User: Which surface of the target does this minibinder cover? The target is a DUF6894 domain-containing protein from Alphaproteobacteria.

Target sequence: MAQYFLHVHNGTGFTRDEEGQDFADLTAARIGAIDGIRSILSEEVRSGALDLAGQVEVTDAAGHIALTLPFEEAVEIHRRSTTIEESL

Starting binder, 89 residues: QNEIYYVLVDKKTGEVLKALRAKTGEEVVLPDVLGLDPSETARMFRQIAIFFGDPSKATWTNLNGNKFKIEMTPSKDKDEFNVVIEKLQ

This is the structural model for those sequences.
């Protein structure tokens, strides 16, 4: 078990995690951060928005950055060309 | 003395349901206090609720450098958070 802090930067400000959480390891903390980002984005998509600006900064108890996870890395965005269409 | 606000937040949406200045009981427009629009305010509360513990404790800094200490506690009886916000000097 290790304690990690999940700080968030986005286009409106910076949120410092003052309490932290215990995770089995850094891989578990990454999974938690990914799930959290996806939850935020999915709720915003329901309202017609998708704002990928931001990142989660995972630090240990000493404040050392263990991982930086941009919001866009929590999802795959597929954009496919439809420039050739036989009917509309 | 730092201003303190008592706030009710919808647990699912992060929407501000009510916000009061603690000293006077006066109702305030919380997004204006934070320097955000209402949707940005709701996003911040959802973010804190998703990423942090119970009770959630965070310090939030807006783009103007204003700092707020935020503590969010889930209500036992309602689908709401009880939120205490202290504007830091």
């Amino acid at each position: 078990m290790a304690q990690y802090f999940l700080h968030v930067h986005n286009g409106t400000g910076f949120t410092r995690d003052e309490e932290g959480q215990d995770f089995a390891d850094l891989t578990a903390a990454r999974i938690g951060a990914i799930d959290g980002i996806r939850s935020i984005l999915s709720e915003e998509v329901r309202s017609g928005a998708l704002d990928l600006a931001g990142q989660v900064e995972v630090t240990d108890a000493a404040g050392h950055i263990a991982l930086t996870l941009p919001f866009e890395e929590a999802v795959e965005i597929h954009r496919r060309s439809t420039t050739i269409e036989e009917s509309l | 003395q730092n201003e303190i606000y008592y706030v009710l937040v919808d647990k699912k949406t992060g929407e501000v349901l009510k916000a009061l200045r603690a000293k006077t009981g006066e109702e305030v427009v919380l997004p204006d206090v934070l320097g955000l629009d209402p949707s940005e305010t709701a996003r911040m509360f959802r973010q804190i609720a998703i990423f942090f513990g119970d009770p959630s404790k965070a310090t939030w800094t807006n783009l103007n450098g204003n700092k707020f200490k935020i503590e969010m506690t889930p209500s036992k009886d309602k689908d709401e958070f009880n939120v205490v916000i202290e504007k830091l000097q």

Reply: It covers an exposed strand, the adjoining loops and a neighboring helix. The binder's third strand pairs with the target strand, while its second helix lies against a hydrophobic groove bordered by acidic residues. All structures and binding effects here are computed, and confirming them would take experiments.

User: With the start as the working design, what do F51D and T61L do together?

Reply: Binder Phe51 reaches from the helix into the groove, among target Leu6, Val8, Ala33, Gly36, Ile37, Ile40 and Val56. On the binder strand, Thr61 shares a backbone hydrogen bond with target Phe14. This candidate comes out far behind in the prediction, with no reliable bound arrangement. Burying a charged aspartate is a likely cause, though T61L may contribute.

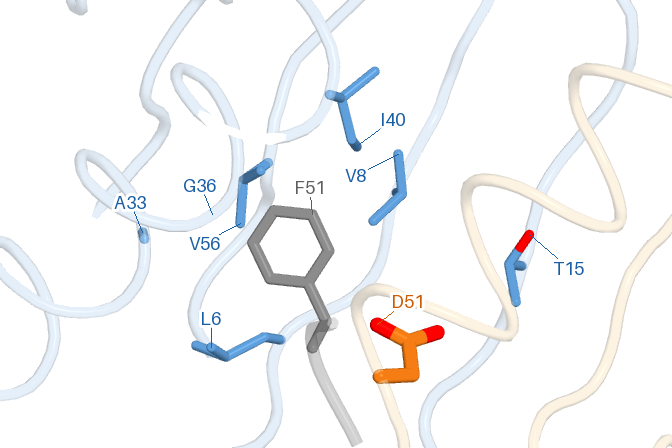
F51D overlaid on the earlier pose near target Leu6, Val8 and Ile40, with the old side chain gray, the new one orange and target residues blue. Each close-up shows one of several predicted models, with close polar atoms joined by dashes; the text goes by what most predictions agree on, which may be fewer bonds.

User: What about F51I with T59G?

Reply: Besides the groove residue, this changes binder Thr59, which pairs with the backbone of target Arg16 and both touches and hydrogen-bonds to target Glu18. The prediction puts it far behind, and its placement is too uncertain to read contacts from. Isoleucine branches near the backbone and may fit poorly, while glycine may loosen the strand.

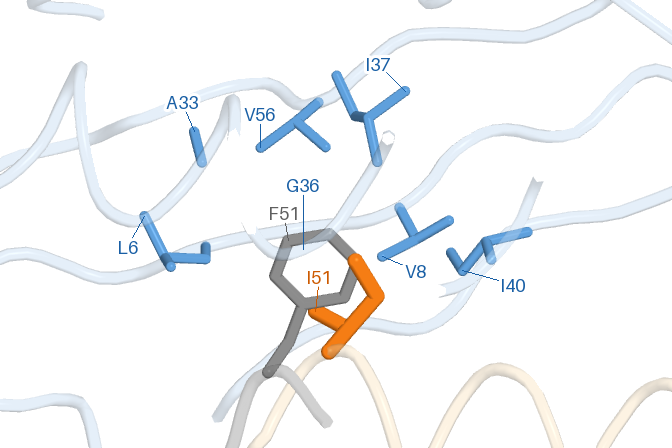
F51I among target Leu6, Val8, Ile37, Ile40 and Val56.

User: And L36A with N62Y?

Reply: Binder Leu36, in a loop, rests on target Thr12, and strand residue Asn62 only grazes target Thr12 and Gly13. The pair comes out behind. Alanine keeps no lasting contact and tyrosine remains peripheral, so lost packing on the target loop may be the cost, despite small gains elsewhere.

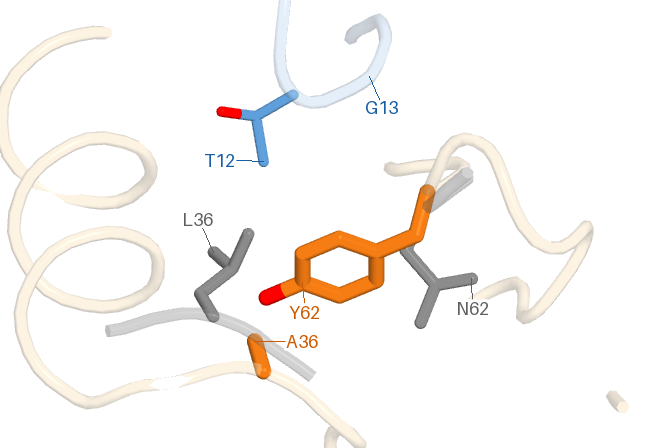
N62Y and L36A beside target Thr12 and Gly13.

User: How does K57R fare?

Reply: Lys57, on the binder strand, pairs through its backbone with target Glu18. The candidate comes out about level in the prediction and is not kept. Arginine preserves that bond and adds a salt bridge to target Glu19, perhaps too exposed to water to be worth much.

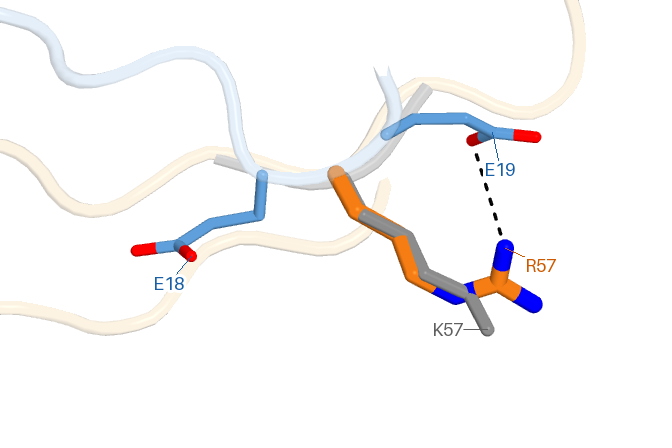
K57R with target Glu18 and Glu19.

User: What happens with F52V and T61V?

Reply: Binder Phe52, on the helix, lies against target Thr15 and Asp17, and Thr61 pairs with target Phe14. This combination falls far behind, without a dependable docked structure. Valine offers less surface than phenylalanine and is less suited to a helix, but the two substitutions cannot be judged separately.

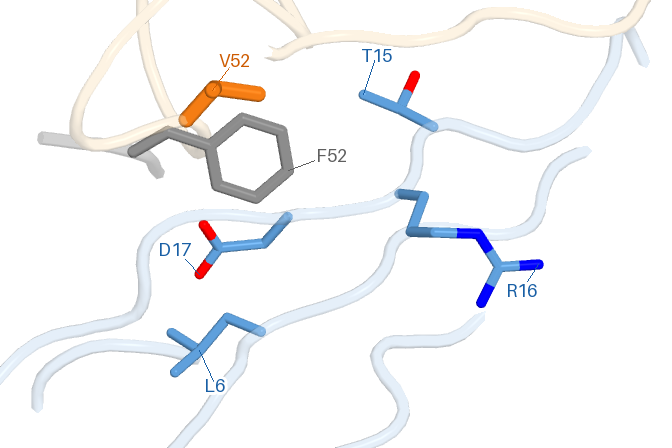
F52V near target Leu6, Thr15, Arg16 and Asp17.

User: And T59H with N62Q?

Reply: Binder Thr59 bonds to target Arg16 and Glu18, whereas Asn62 skims the target loop. The prediction places this candidate behind. Histidine keeps the backbone pairing and packing but loses the hydrogen bond to target Glu18, and glutamine stays marginal. That lost bond may matter, although contacts also shift elsewhere.

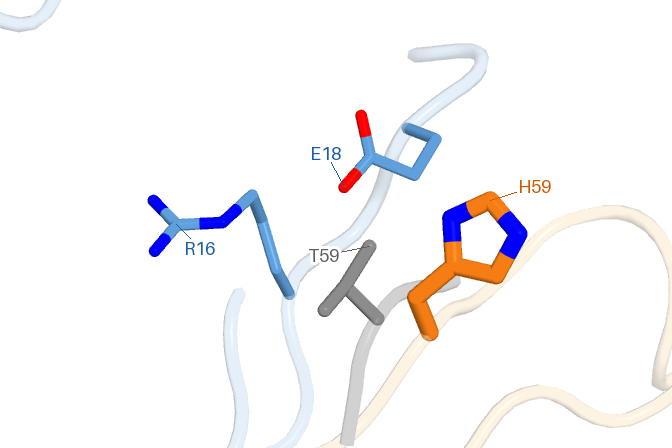
T59H alongside target Arg16 and Glu18.

User: What do E40Q and R43H do on the binder helix?

Reply: Binder Glu40 touches target Thr12, and Arg43 forms salt bridges with target Glu44 and Asp51. The result is roughly level, so neither is adopted. Glutamine still meets target Thr12, histidine hydrogen-bonds to target Glu44, and binder Arg46 gains a salt bridge to target Glu43, which may offset those lost.

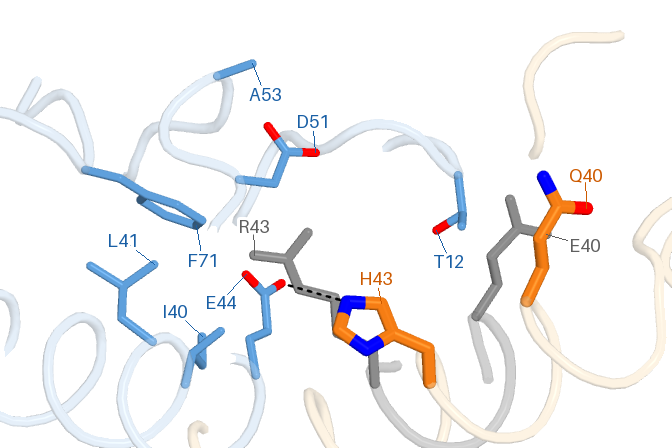
R43H and E40Q with target Thr12, Glu44 and Asp51.

User: What about Q47W?

Reply: Binder Gln47, also on the helix, hydrogen-bonds to target Asn10 and leans on target Ile40. This one comes out about even and is set aside. Tryptophan spreads across target Val8, Asn10, Ile40 and Phe71, possibly trading the hydrogen bond for packing of similar value.

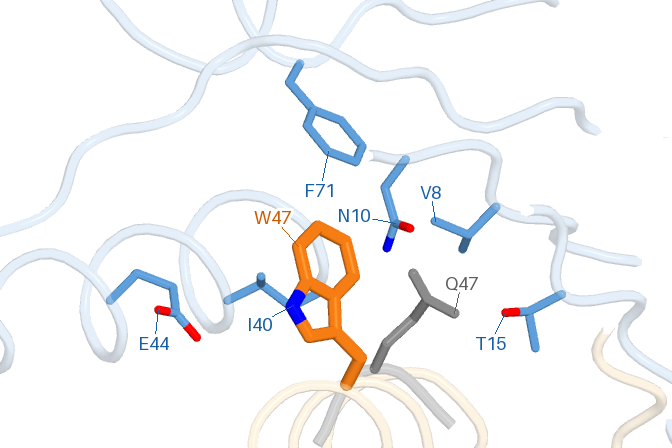
Q47W among target Val8, Asn10, Ile40 and Phe71.

User: How does L63W compare?

Reply: Leu63, in the loop after the binder strand, sits against target Thr12. The candidate comes out behind in the prediction. Tryptophan touches target Gly11 and Thr12 and hydrogen-bonds to the Gly11 backbone, so the contacts do not explain the setback.

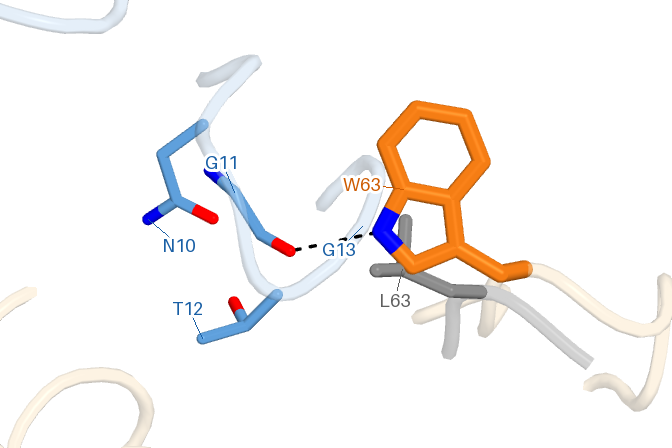
L63W beside the target loop from Asn10 to Gly13.

User: And L63Y?

Reply: This replaces the same leucine resting on target Thr12, and it also lands behind. Tyrosine covers target Gly11 and Thr12. Since both aromatics add contact yet lose ground, a large ring may be awkward where these loops meet.

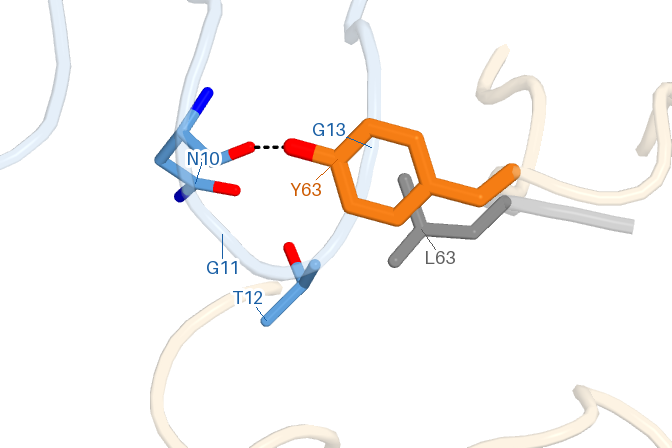
L63Y beside target Gly11 and Thr12.

User: What does F51L do?

Reply: Binder Phe51 fills the hydrophobic groove, with its backbone hydrogen-bonded to target Gln21. Leucine comes out ahead in the prediction, and this candidate becomes the working design. It keeps that bond, but its packing narrows to target Gly36 and Ile40. The contacts alone do not explain the gain. Leucine may settle in with less strain, being hydrophobic and comfortable in a helix, without aspartate's charge or isoleucine's early branch.

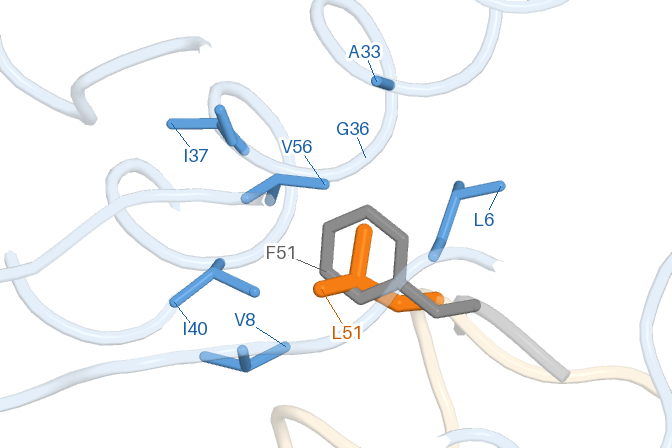
F51L among target Leu6, Val8, Gly36 and Ile40.

User: With Leu51 in the binder, what about E40T and A58H?

Reply: Binder Glu40 meets target Thr12, while strand residue Ala58 scarcely reaches target Thr15, Arg16 and Glu18. The pair finishes behind the new working design. Threonine keeps the Thr12 contact and histidine reaches target Thr15, but binder Leu36, Arg43 and Ile50 each lose an interaction as others form. The larger side chain at 58 may nudge the binder out of position.

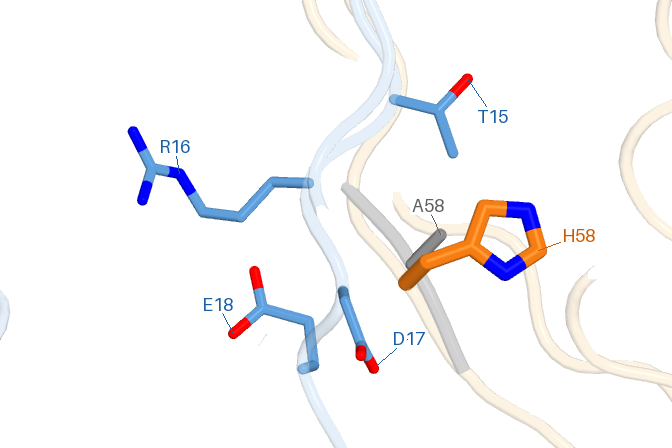
A58H facing target Thr15 through Glu18.

User: And K57N?

Reply: Binder Lys57 supplies a backbone bond to target Glu18. The prediction is essentially unchanged, and lysine stays. Asparagine retains the pairing and hydrogen-bonds to target Glu19, suggesting that the backbone does much of the work here.

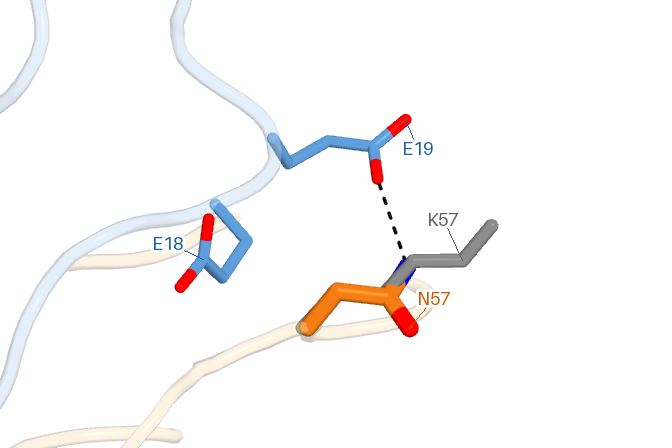
K57N with target Glu18 and Glu19.

User: How about A58D?

Reply: Binder Ala58 has only a glancing contact with the target strand. Aspartate comes out behind. It touches target Thr15 but sits close to target Asp17, and binder Leu51 loses its bond to target Gln21. Repulsion between the two acids is a plausible cause.

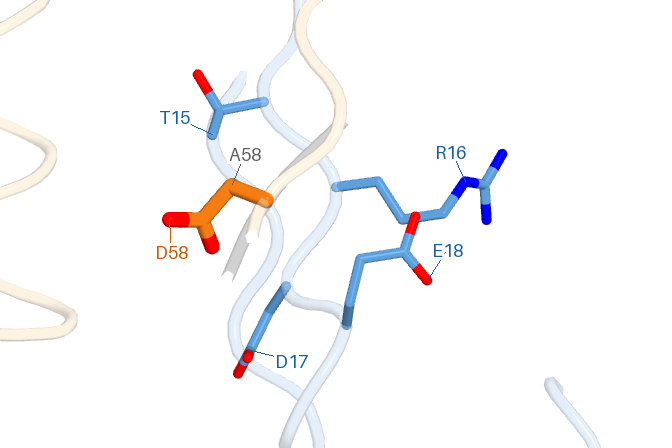
A58D near target Thr15 and Asp17.

User: And A58L?

Reply: Starting from the same lightly engaged alanine, this comes out about level and is not carried forward. Leucine reaches target Thr15, while binder Arg43, Ile48 and Ile50 each give up an interaction. A nonpolar side chain seems tolerable here, with its gain perhaps cancelled by those losses.

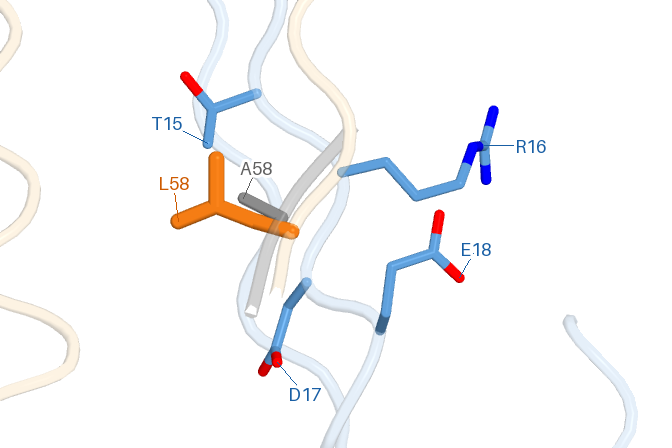
A58L facing target Thr15 through Glu18.

User: What do T61E and L63K do together?

Reply: Binder Thr61 pairs with target Phe14, and Leu63 rests on target Thr12. The candidate comes out far behind in the prediction. Both contacts survive, and binder Arg43 merely loses its packing against target Asp51, which hardly explains so large a drop. Charged side chains may suit this strand and loop less well than threonine and leucine do.

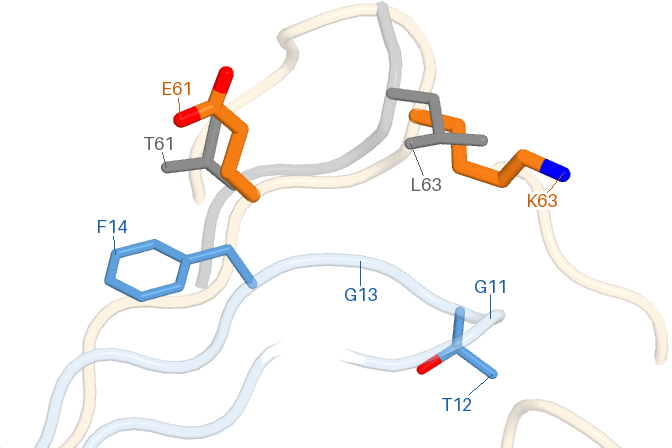
L63K and T61E along target Gly11 through Phe14.

User: What about W60M?

Reply: Trp60, on the binder strand, lies against target Thr15. The two designs come out about even, so the working design stands. Methionine only brushes target Phe14 and Thr15, and binder Lys12 now sits near the like-charged target Arg46. The large ring therefore appears dispensable.

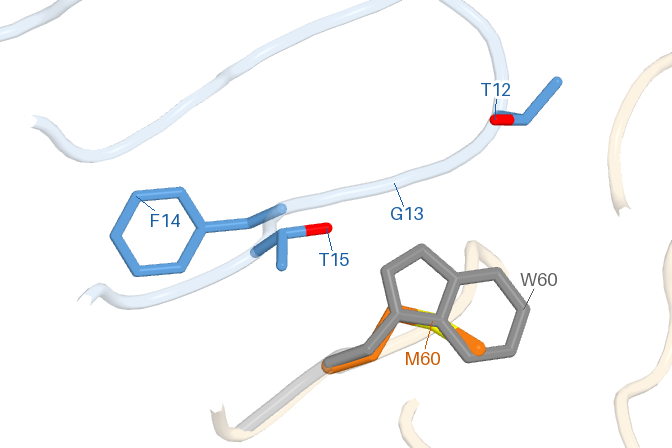
W60M near target Phe14 and Thr15.

User: And R46P with I50E?

Reply: On the binder helix, Arg46 forms a salt bridge with target Glu44, and Ile50 covers target Gly36, Ser39 and Ile40. The prediction has this candidate about level, and it is not kept. Proline makes no stable contact, and glutamate touches only target Ser39. New contacts, including binder Leu51 with target Val8, may compensate, but the tolerance of a helix-disrupting proline is not well explained.

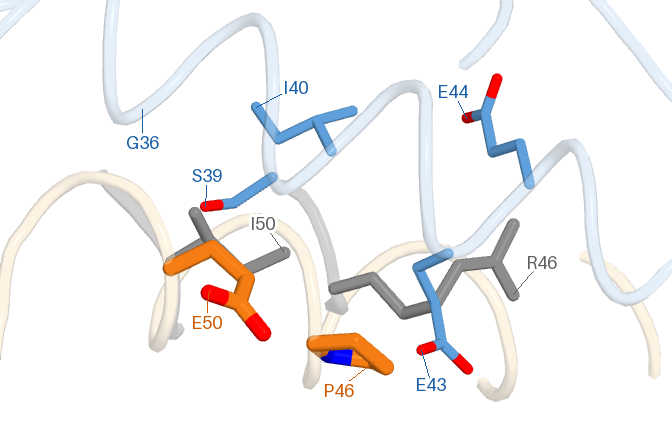
I50E and R46P opposite target Gly36, Ser39, Ile40 and Glu44.

User: How do K57R and W60H fare together?

Reply: Binder Lys57 pairs with the backbone of target Glu18, and Trp60 leans on target Thr15. This candidate comes out ahead in the prediction and becomes the working design. Arginine keeps the pairing, adds packing and another hydrogen bond at target Glu18, and forms a salt bridge with target Glu19. Histidine touches target Gly13 and hydrogen-bonds to target Thr15, so a smaller polar ring may suit this surface. K57R alone was level before F51L entered, so the gain could come from histidine or from the combination.

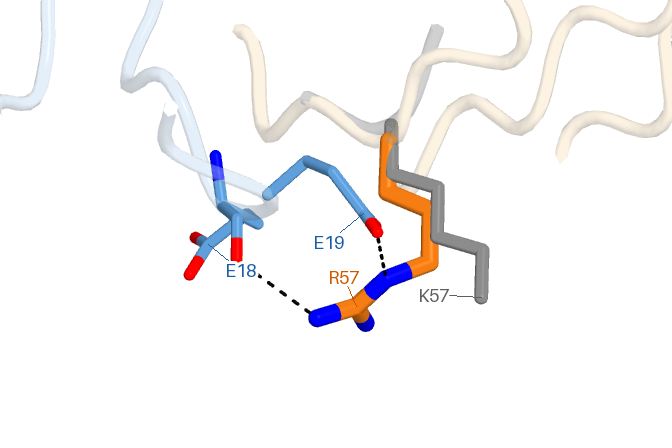
K57R next to target Glu18 and Glu19.

User: Which design is best overall?

Reply: The one carrying F51L, K57R and W60H. It comes out far ahead of the start in the prediction, with a confidently modelled interface.

Final sequence: QNEIYYVLVDKKTGEVLKALRAKTGEEVVLPDVLGLDPSETARMFRQIAILFGDPSRATHTNLNGNKFKIEMTPSKDKDEFNVVIEKLQ

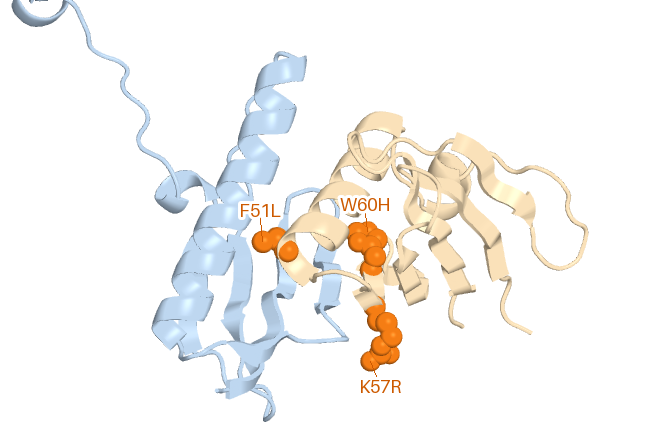
The final complex, with the target pale blue, the binder pale orange and the side chains from F51L, K57R and W60H as orange spheres.

User: What does this target want from a binder?

Reply: The predictions favor a helix that presents hydrophobic side chains to the groove. Binder Leu51 sits on target Gly36 and Ile40, while binder Phe52 extends over target Leu6, Val8 and Thr15 through Asp17. Around them, binder Arg43 and Arg46 meet the acidic rim, and Gln47 and Ile50 touch the target helix, though these positions tolerate substitution.

They also favor strand pairing, from binder positions 57, 59 and 61 to target Glu18, Arg16 and Phe14. The preferred binder strand has arginine at 57 together with histidine at 60, threonines at 59 and 61, and a nonpolar residue such as alanine at 58. Binder leucines at 36 and 63 cover target Thr12.

The predictions argue against an acid at binder position 58 and large aromatics at 63. Evidence from paired substitutions also counsels against aspartate or isoleucine at 51, valine at 52, replacing either strand threonine, and charges at 61 and 63. Suitable shape and chemistry appear to matter more for predicted binding than added contact does.